# Nanobody variants against a neutral zinc metallopeptidase

The target is a neutral zinc metallopeptidase from Alphaproteobacteria.

Target sequence: MTAPDLERFDALARAAYQRLPAAFRALCGNVVIHVAEEPEPEILREMGISDPLELSGLFEGVPFGEAEDAAPSHVHLYRRAILAEAAEEGIGLEELVTHVLVHEIGHHFGLSDEDMHAIEEAAE

Starting nanobody, numbered sequentially along the chain: DVQLVESGGGLVQPGGSLRLSCAASGRIRGNYSMGWFRQAPGKEREFIGAIAWRNGATYYAVSEKGRFTISRDNSKNTLYLQMNSLRPEDTAVYYCAAMWSLYIDEDPPGYGYWGQGTLVTVSS

Structure prediction before any mutation:
Amino acid sequence: MTAPDLERFDALARAAYQRLPAAFRALCGNVVIHVAEEPEPEILREMGISDPLELSGLFEGVPFGEAEDAAPSHVHLYRRAILAEAAEEGIGLEELVTHVLVHEIGHHFGLSDEDMHAIEEAAE
Amino acid sequence: DVQLVESGGGLVQPGGSLRLSCAASGRIRGNYSMGWFRQAPGKEREFIGAIAWRNGATYYAVSEKGRFTISRDNSKNTLYLQMNSLRPEDTAVYYCAAMWSLYIDEDPPGYGYWGQGTLVTVSS
């Protein structure tokens, strides 16, 4: 089985998001999912990351208390890093993509680790 | 999954030093942050400090006035806590913890992986 290209990876990520529980997706509001091979150099500099394979995902959203009612949140998934982690850990690609989505978003909204695991387990 | 094992605890006299280690069962990737907590008898678990694995940046609880230093050895998947000028009130079970997040969190519920703890006793 060959690793998915970026287009197939994008489809996989969108499907994984849609399988998340409706209550969780409602919490997220408008979310735009972005996939890329690697983070942009500017992002790596901001995060203090020298190896782009160390960053699997990134959530960019409106902070709590900054009322931009129409502004979407942005979730970035980085294909090379996610494929490398899945292969190294022997984890299914869909499972890891779901994990990245839930944890990037969940930490932003202050969810506990227990809450995030429940969301992952409830994914269809 | 990350399994964490603390070591290096023991009996030490006031004014003494100890170095605690926390060994991880697998490679810690850059999306992880790791922290040290402690729990004295009859008290809640207290945050000591944390490190962002991606770049080694550290953060300490305000109450820790420079006596403790957190470091890591990425090649050994090991987190360290150097404790100097120990006092009887430092007596506690010390825990290392990890969470899949780029960011530091002082609150225990955000951490999904915990060691079993190592006892430090500071007494004459």

All structures and outcomes here are computed rather than measured, and each effect rests on how a structure prediction model scores the interface.

## Round 1: W100F

The CDR3 mutation W100F scores below the starting design, which stays as the reference, the best design so far. Phenylalanine keeps an aromatic ring but gives up some of the surface of tryptophan, along with its hydrogen bond donor. Neither design is placed on the target with confidence, so contacts cannot explain the difference.

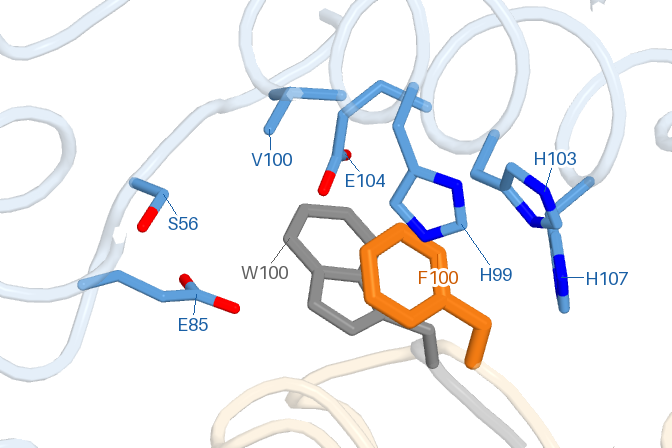
W100F near target Glu85, His99, Val100 and His103, with the old side chain in gray, the new one in orange and target residues in blue. Only one of the repeated predictions is pictured each time, with dashes for its possible hydrogen bonds; the discussion ignores those that don't recur across predictions.

## Round 2: P109S

P109S, also in CDR3, is predicted to improve binding, and the variant becomes the reference. The nanobody now takes a defined position, in which the backbone of its Ser109 hydrogen bonds to the backbone of target Asp113. Proline has no amide hydrogen and restricts the shape of a loop, so the gain may owe more to freeing the main chain than to the serine hydroxyl.

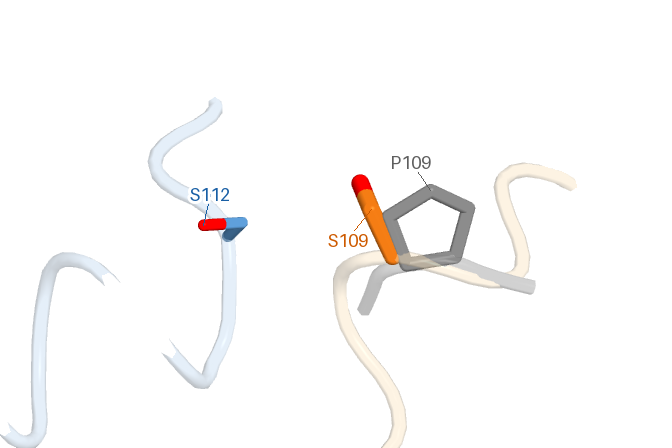
P109S beside target Ser112.

## Round 3: L102W

The L102W variant is far inferior by the score. In the reference, CDR3 Leu102 rests on a hydrophobic patch formed by target Met47, Leu55 and Leu58. With tryptophan there, no reliable complex is predicted, which suggests that the patch accommodates a branched aliphatic side chain but not a large, rigid indole.

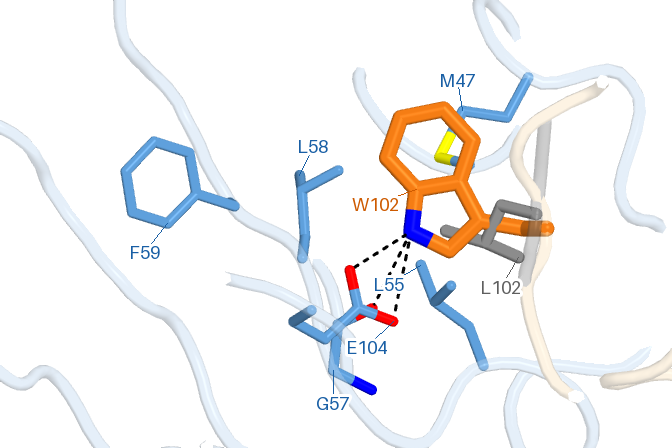
L102W among target Met47, Leu55, Leu58 and Phe59.

## Round 4: Y103W

At the next CDR3 position, Y103W is computed to be unfavorable. Binder Tyr103 only grazes target Met47 and Leu58, yet the tryptophan variant has no dependable placement. The larger ring may disturb the loop, although such light contacts do little to explain the result.

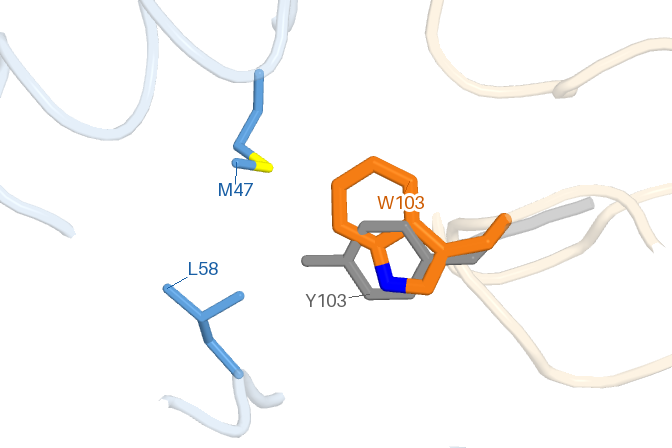
Y103W near target Met47 and Leu58.

## Round 5: R27L

R27L in CDR1 is predicted to impair binding severely. Binder Arg27 forms salt bridges with target Glu54 and Glu88, and the leucine variant cannot be positioned with confidence. A shorter, nonpolar side chain offers nothing to these carboxylates, so lost charge pairing is the likely cause.

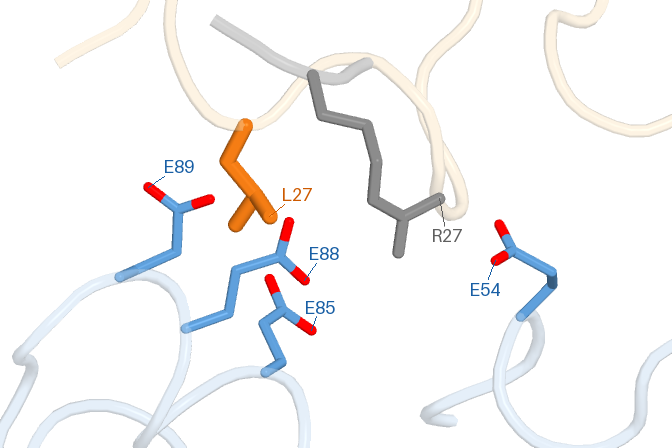
R27L laid onto the pose of the reference, with target Glu54, Glu85, Glu88 and Glu89.

## Round 6: M34L, R54I and G110F

Together, M34L in CDR1, R54I in CDR2 and G110F in CDR3 score far above the reference, and all three are carried forward. Binder residue 34 has no steady target contact as either methionine or leucine. Binder Arg54 lies against target Met47 and Ile49 and hydrogen bonds to the Met47 backbone, whereas Ile54 packs against target Ile49, Glu54 and Leu55, a largely nonpolar surface that suits an aliphatic group.

Binder Gly110 only brushes target His107 and Asp113, while Phe110 covers target His107, Gly110, Leu111 and Ser112. Elsewhere, binder Asn55 loses its packing against target Gly48, and target His107 loses both its contact with binder Met99 and its hydrogen bond to the backbone of binder Trp100. The new packing may outweigh these losses, but this round cannot assign the gain to any one mutation.

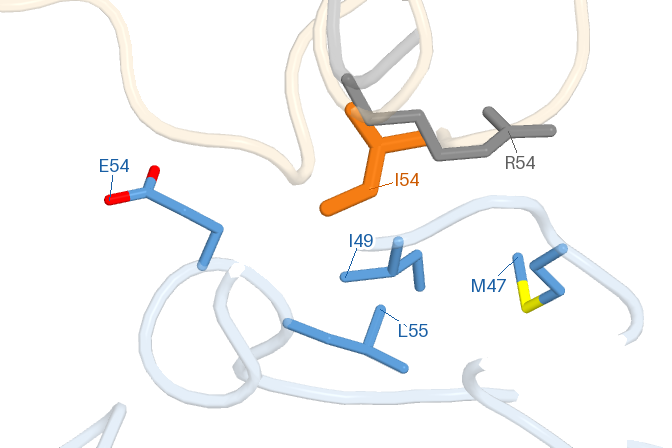
R54I with target Met47, Ile49, Glu54 and Leu55.

## Round 7: G30L

The CDR1 mutation G30L is computed to be strongly unfavorable. Binder Gly30 hydrogen bonds through its backbone to both the main chain and the side chain of target Glu54. With leucine, the arrangement of the complex becomes uncertain. Glycine probably permits a close approach or a backbone turn that a bulky residue cannot reproduce.

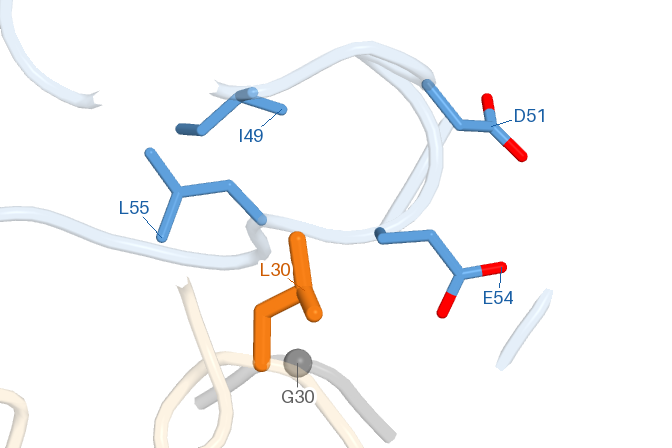
G30L near target Ile49, Asp51, Glu54 and Leu55.

## Round 8: S101Q

With S101Q in CDR3, the design scores far below the reference. Binder Ser101 sits against target His107, and the glutamine variant yields no reliable complex. One possibility is that the longer side chain carries its amide into the interface without suitable hydrogen bond partners.

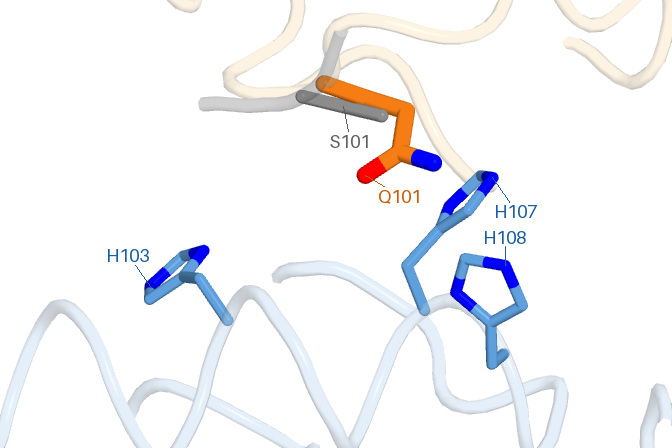
S101Q beside target His103, His107 and His108.

## Round 9: S101Y

S101Y scores about level with the reference, which keeps its serine. Binder Tyr101 packs against target His107, as Ser101 does. Because tyrosine is larger than glutamine, size alone cannot explain the previous round. A flat ring may lie against the histidine in a way that a flexible amide does not.

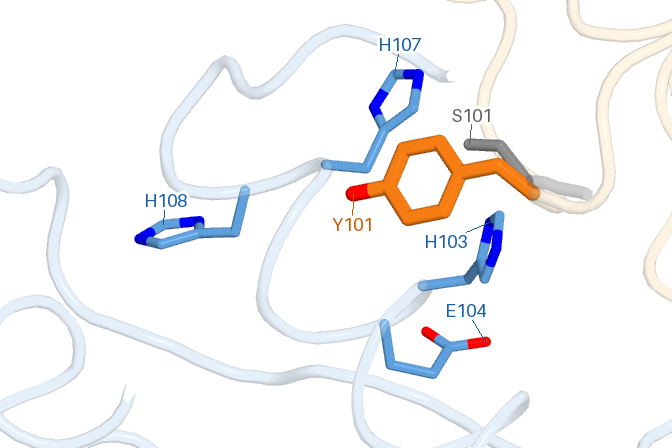
S101Y with target His103, Glu104, His107 and His108.

## Round 10: R27T

The CDR1 variant R27T is inferior by the score. Binder Thr27 still touches target Glu88, but the salt bridges from arginine to Glu54 and Glu88 are gone. A small polar residue and a hydrophobic one have now both fallen short here, which points to the charge and reach of arginine as the useful properties.

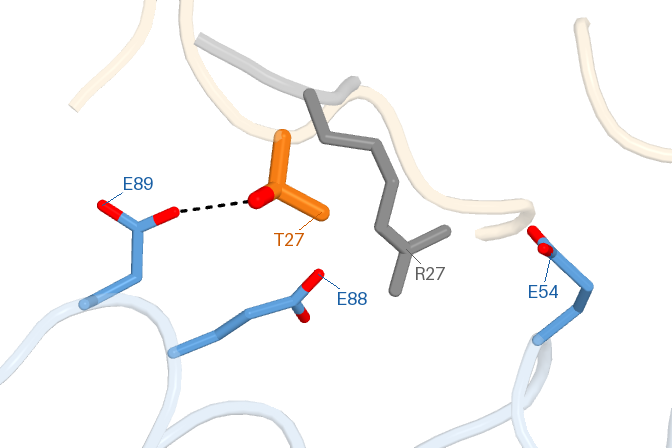
R27T facing target Glu54, Glu88 and Glu89.

## Round 11: R29K, Y103M and G112L

Combining R29K in CDR1 with Y103M and G112L in CDR3 is predicted to impair binding greatly. In the reference, binder Arg29 forms salt bridges with target Glu85 and Glu88, packs along Glu85 and hydrogen bonds to the backbone of target Leu53. Binder Tyr103 lightly touches target Leu58, Phe59 and His107, and binder Gly112 just reaches target Asp113.

The variant has no trustworthy placement. Lysine keeps the charge but lacks the broad hydrogen bonding group of arginine, which could matter, although the three mutations cannot be separated.

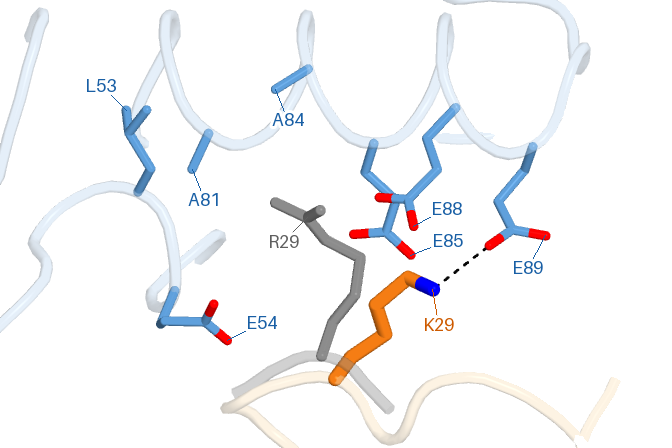
R29K near target Leu53, Glu54, Glu85 and Glu88.

## Round 12: R29V

On its own, R29V scores far below the reference. Valine can supply neither the salt bridges to target Glu85 and Glu88 nor the side-chain hydrogen bond to the Leu53 backbone, and the prediction no longer settles on a complex. This single mutation supports the view that binder Arg29, like Arg27, anchors CDR1 to the acidic surface.

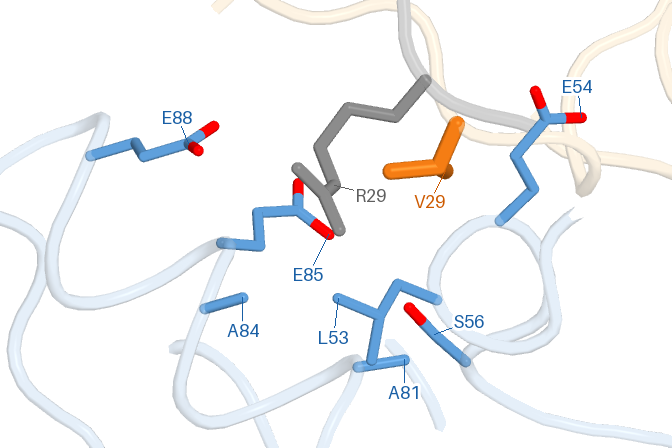
R29V among target Leu53, Ala81, Ala84, Glu85 and Glu88.

## Round 13: W100L

W100L in CDR3 is computed to be highly unfavorable. Binder Trp100 nestles against target Ser56, His99, Val100 and His103, whereas the leucine variant is not placed reliably. Leucine is hydrophobic but probably too small to span this surface. Taken with the earlier phenylalanine result, this suggests that the site favors the full indole.

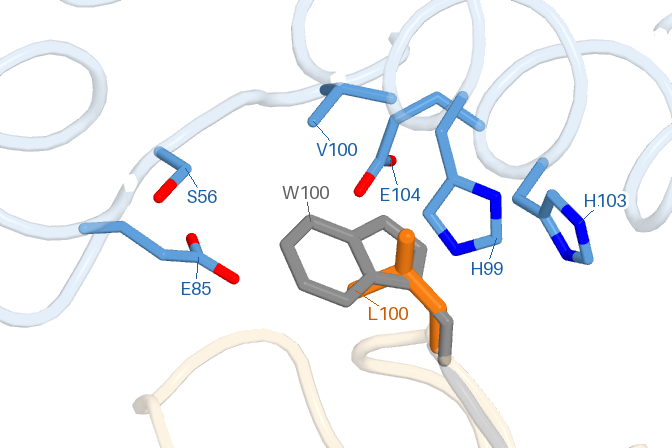
W100L with target Ser56, His99, Val100 and His103.

## Round 14: R27H, G30R and F110Y

The variant carrying R27H and G30R in CDR1 and F110Y in CDR3 is far inferior by the score. It has no well-defined position, so only the reference contacts offer clues. Histidine is shorter than arginine and mostly neutral, making it a poor substitute in the salt bridges to target Glu54 and Glu88. Arg30 adds bulk where the binder backbone meets target Glu54, and Tyr110 adds a hydroxyl to a ring lying on target His107 and Gly110 through Ser112. Earlier rounds make the CDR1 mutations plausible causes, but none of the three is tested alone.

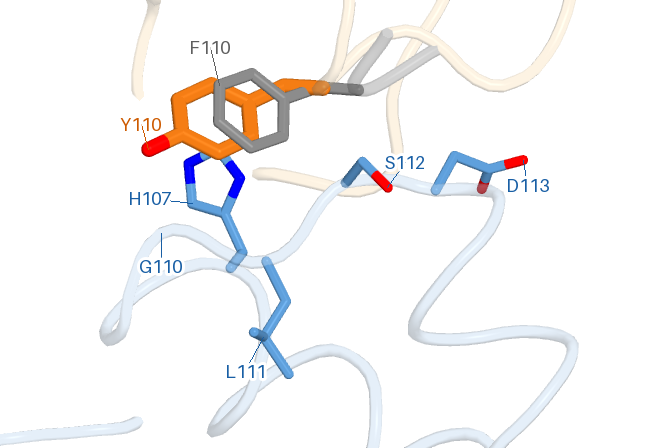
F110Y beside target His107, Gly110, Leu111, Ser112 and Asp113.

## Round 15: G112D

G112D in CDR3 is predicted to impair binding substantially. Where glycine makes only marginal contact, binder Asp112 presses against target Asp113 and brings like charges together. Binder Phe110 also loses its packing against target Ser112. Repulsion between the carboxylates probably contributes, and may shift the neighboring part of the loop.

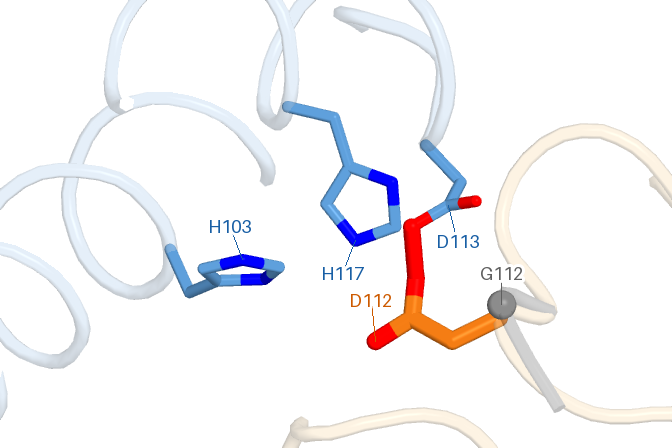
G112D near target His103, Asp113 and His117.

## Round 16: G112K

G112K, which puts the opposite charge at the same position, scores below the reference. Binder Lys112 packs against target Asp113 but forms no salt bridge with it. The penalty is smaller than for aspartate, consistent with a position where an added side chain is costly and a negative charge costs more.

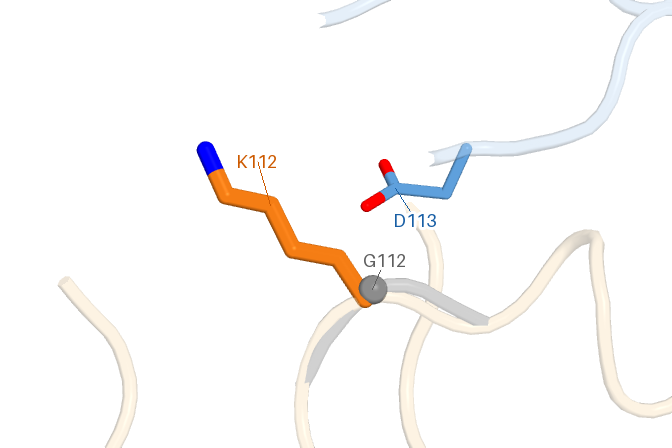
G112K next to target Asp113.

## Round 17: N31Q

The CDR1 variant N31Q is superior by the score and becomes the reference. Binder Asn31 hydrogen bonds to target Glu104 and to the backbone of target Ser56 and Gly57. Gln31 keeps these bonds and adds one between its own backbone and that of target Glu54, although binder Ser101 loses its packing against target His107. The extra methylene may let the amide reach the same partners while the main chain settles more favorably.

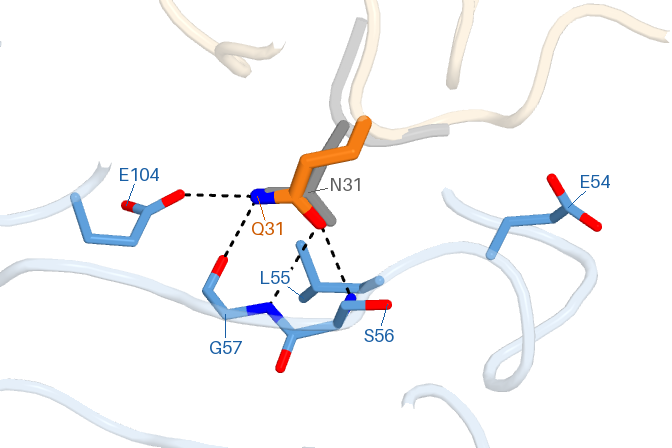
N31Q with target Glu54, Ser56, Gly57 and Glu104.

## Round 18: F110G

F110G, which restores the starting residue in CDR3, is computed to be favorable and is kept. The packing of binder Phe110 against target His107, Gly110, Leu111 and Ser112 gives way to faint glycine contacts with target His107, Ser112 and Asp113. Elsewhere, binder Gln31 gains packing against target Ser56 and binder Met99 against target His107, while binder Trp100 exchanges contact with target Glu104 for Glu85.

Removing the ring may allow the loops to seat better, so more contact at one residue need not mean a better interface. The result also suggests that the gain in round 6 comes from R54I, M34L or both, with the caution that Gln31 is now present.

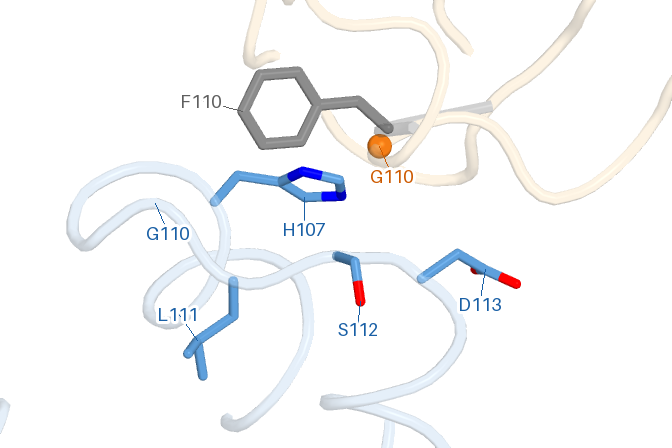
F110G near target His107, Gly110, Leu111, Ser112 and Asp113.

## The design with N31Q, M34L, R54I and P109S

The best design in the series is that of round 18. It differs from the start by N31Q, M34L, R54I and P109S, scores far above it, and has a confidently predicted interface.

Final sequence: DVQLVESGGGLVQPGGSLRLSCAASGRIRGQYSLGWFRQAPGKEREFIGAIAWINGATYYAVSEKGRFTISRDNSKNTLYLQMNSLRPEDTAVYYCAAMWSLYIDEDPSGYGYWGQGTLVTVSS

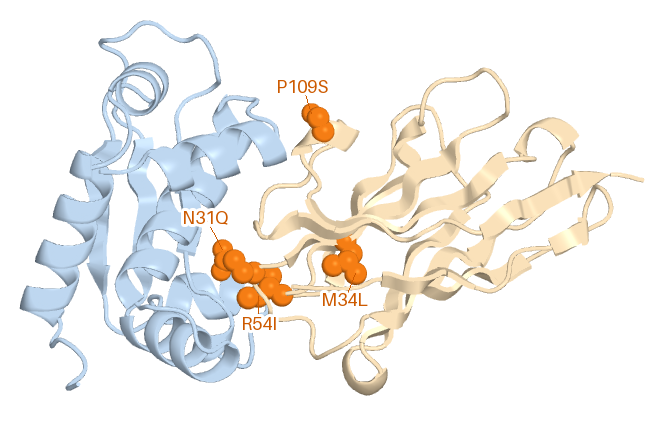
The whole final complex, with the target in pale blue, the binder in pale orange and the side chains that differ from the start as orange spheres.

## What the target wants from a binder

In CDR1, the predictions favor long, positively charged side chains facing the target's glutamates: Arg27 pairs with target Glu54 and Glu88, and Arg29 with Glu85 and Glu88. They favor glycine at binder position 30, where the backbone bonds to target Glu54, and glutamine over asparagine at 31, where the amide links the backbone of target Ser56 and Gly57 with Glu104.

Nonpolar side chains are favored where their shape fits. Binder Trp100 spans target Leu96, His99, Val100 and His103 and hydrogen bonds to Glu85, while binder Leu102 rests on target Leu55 and Leu58. In CDR2, Ile54 covers target Ile49, Glu54 and Leu55, though its effect is never isolated, and Asn55 bonds to the backbone of target Met47.

Binder Met99, Ser101 and Tyr103 gather around target His107. The serine also hydrogen bonds to target Glu104 and the His103 backbone, although tyrosine is tolerated in its place. Further along CDR3, the predictions prefer serine to proline at 109, whose backbone pairs with that of target Asp113, and glycine at 110 and 112.

The predictions disfavor neutral replacements for Arg27 or Arg29, bulk at 30, smaller residues at 100, glutamine at 101, tryptophan at 102 or 103, and added side chains at 112, especially an acidic one beside target Asp113.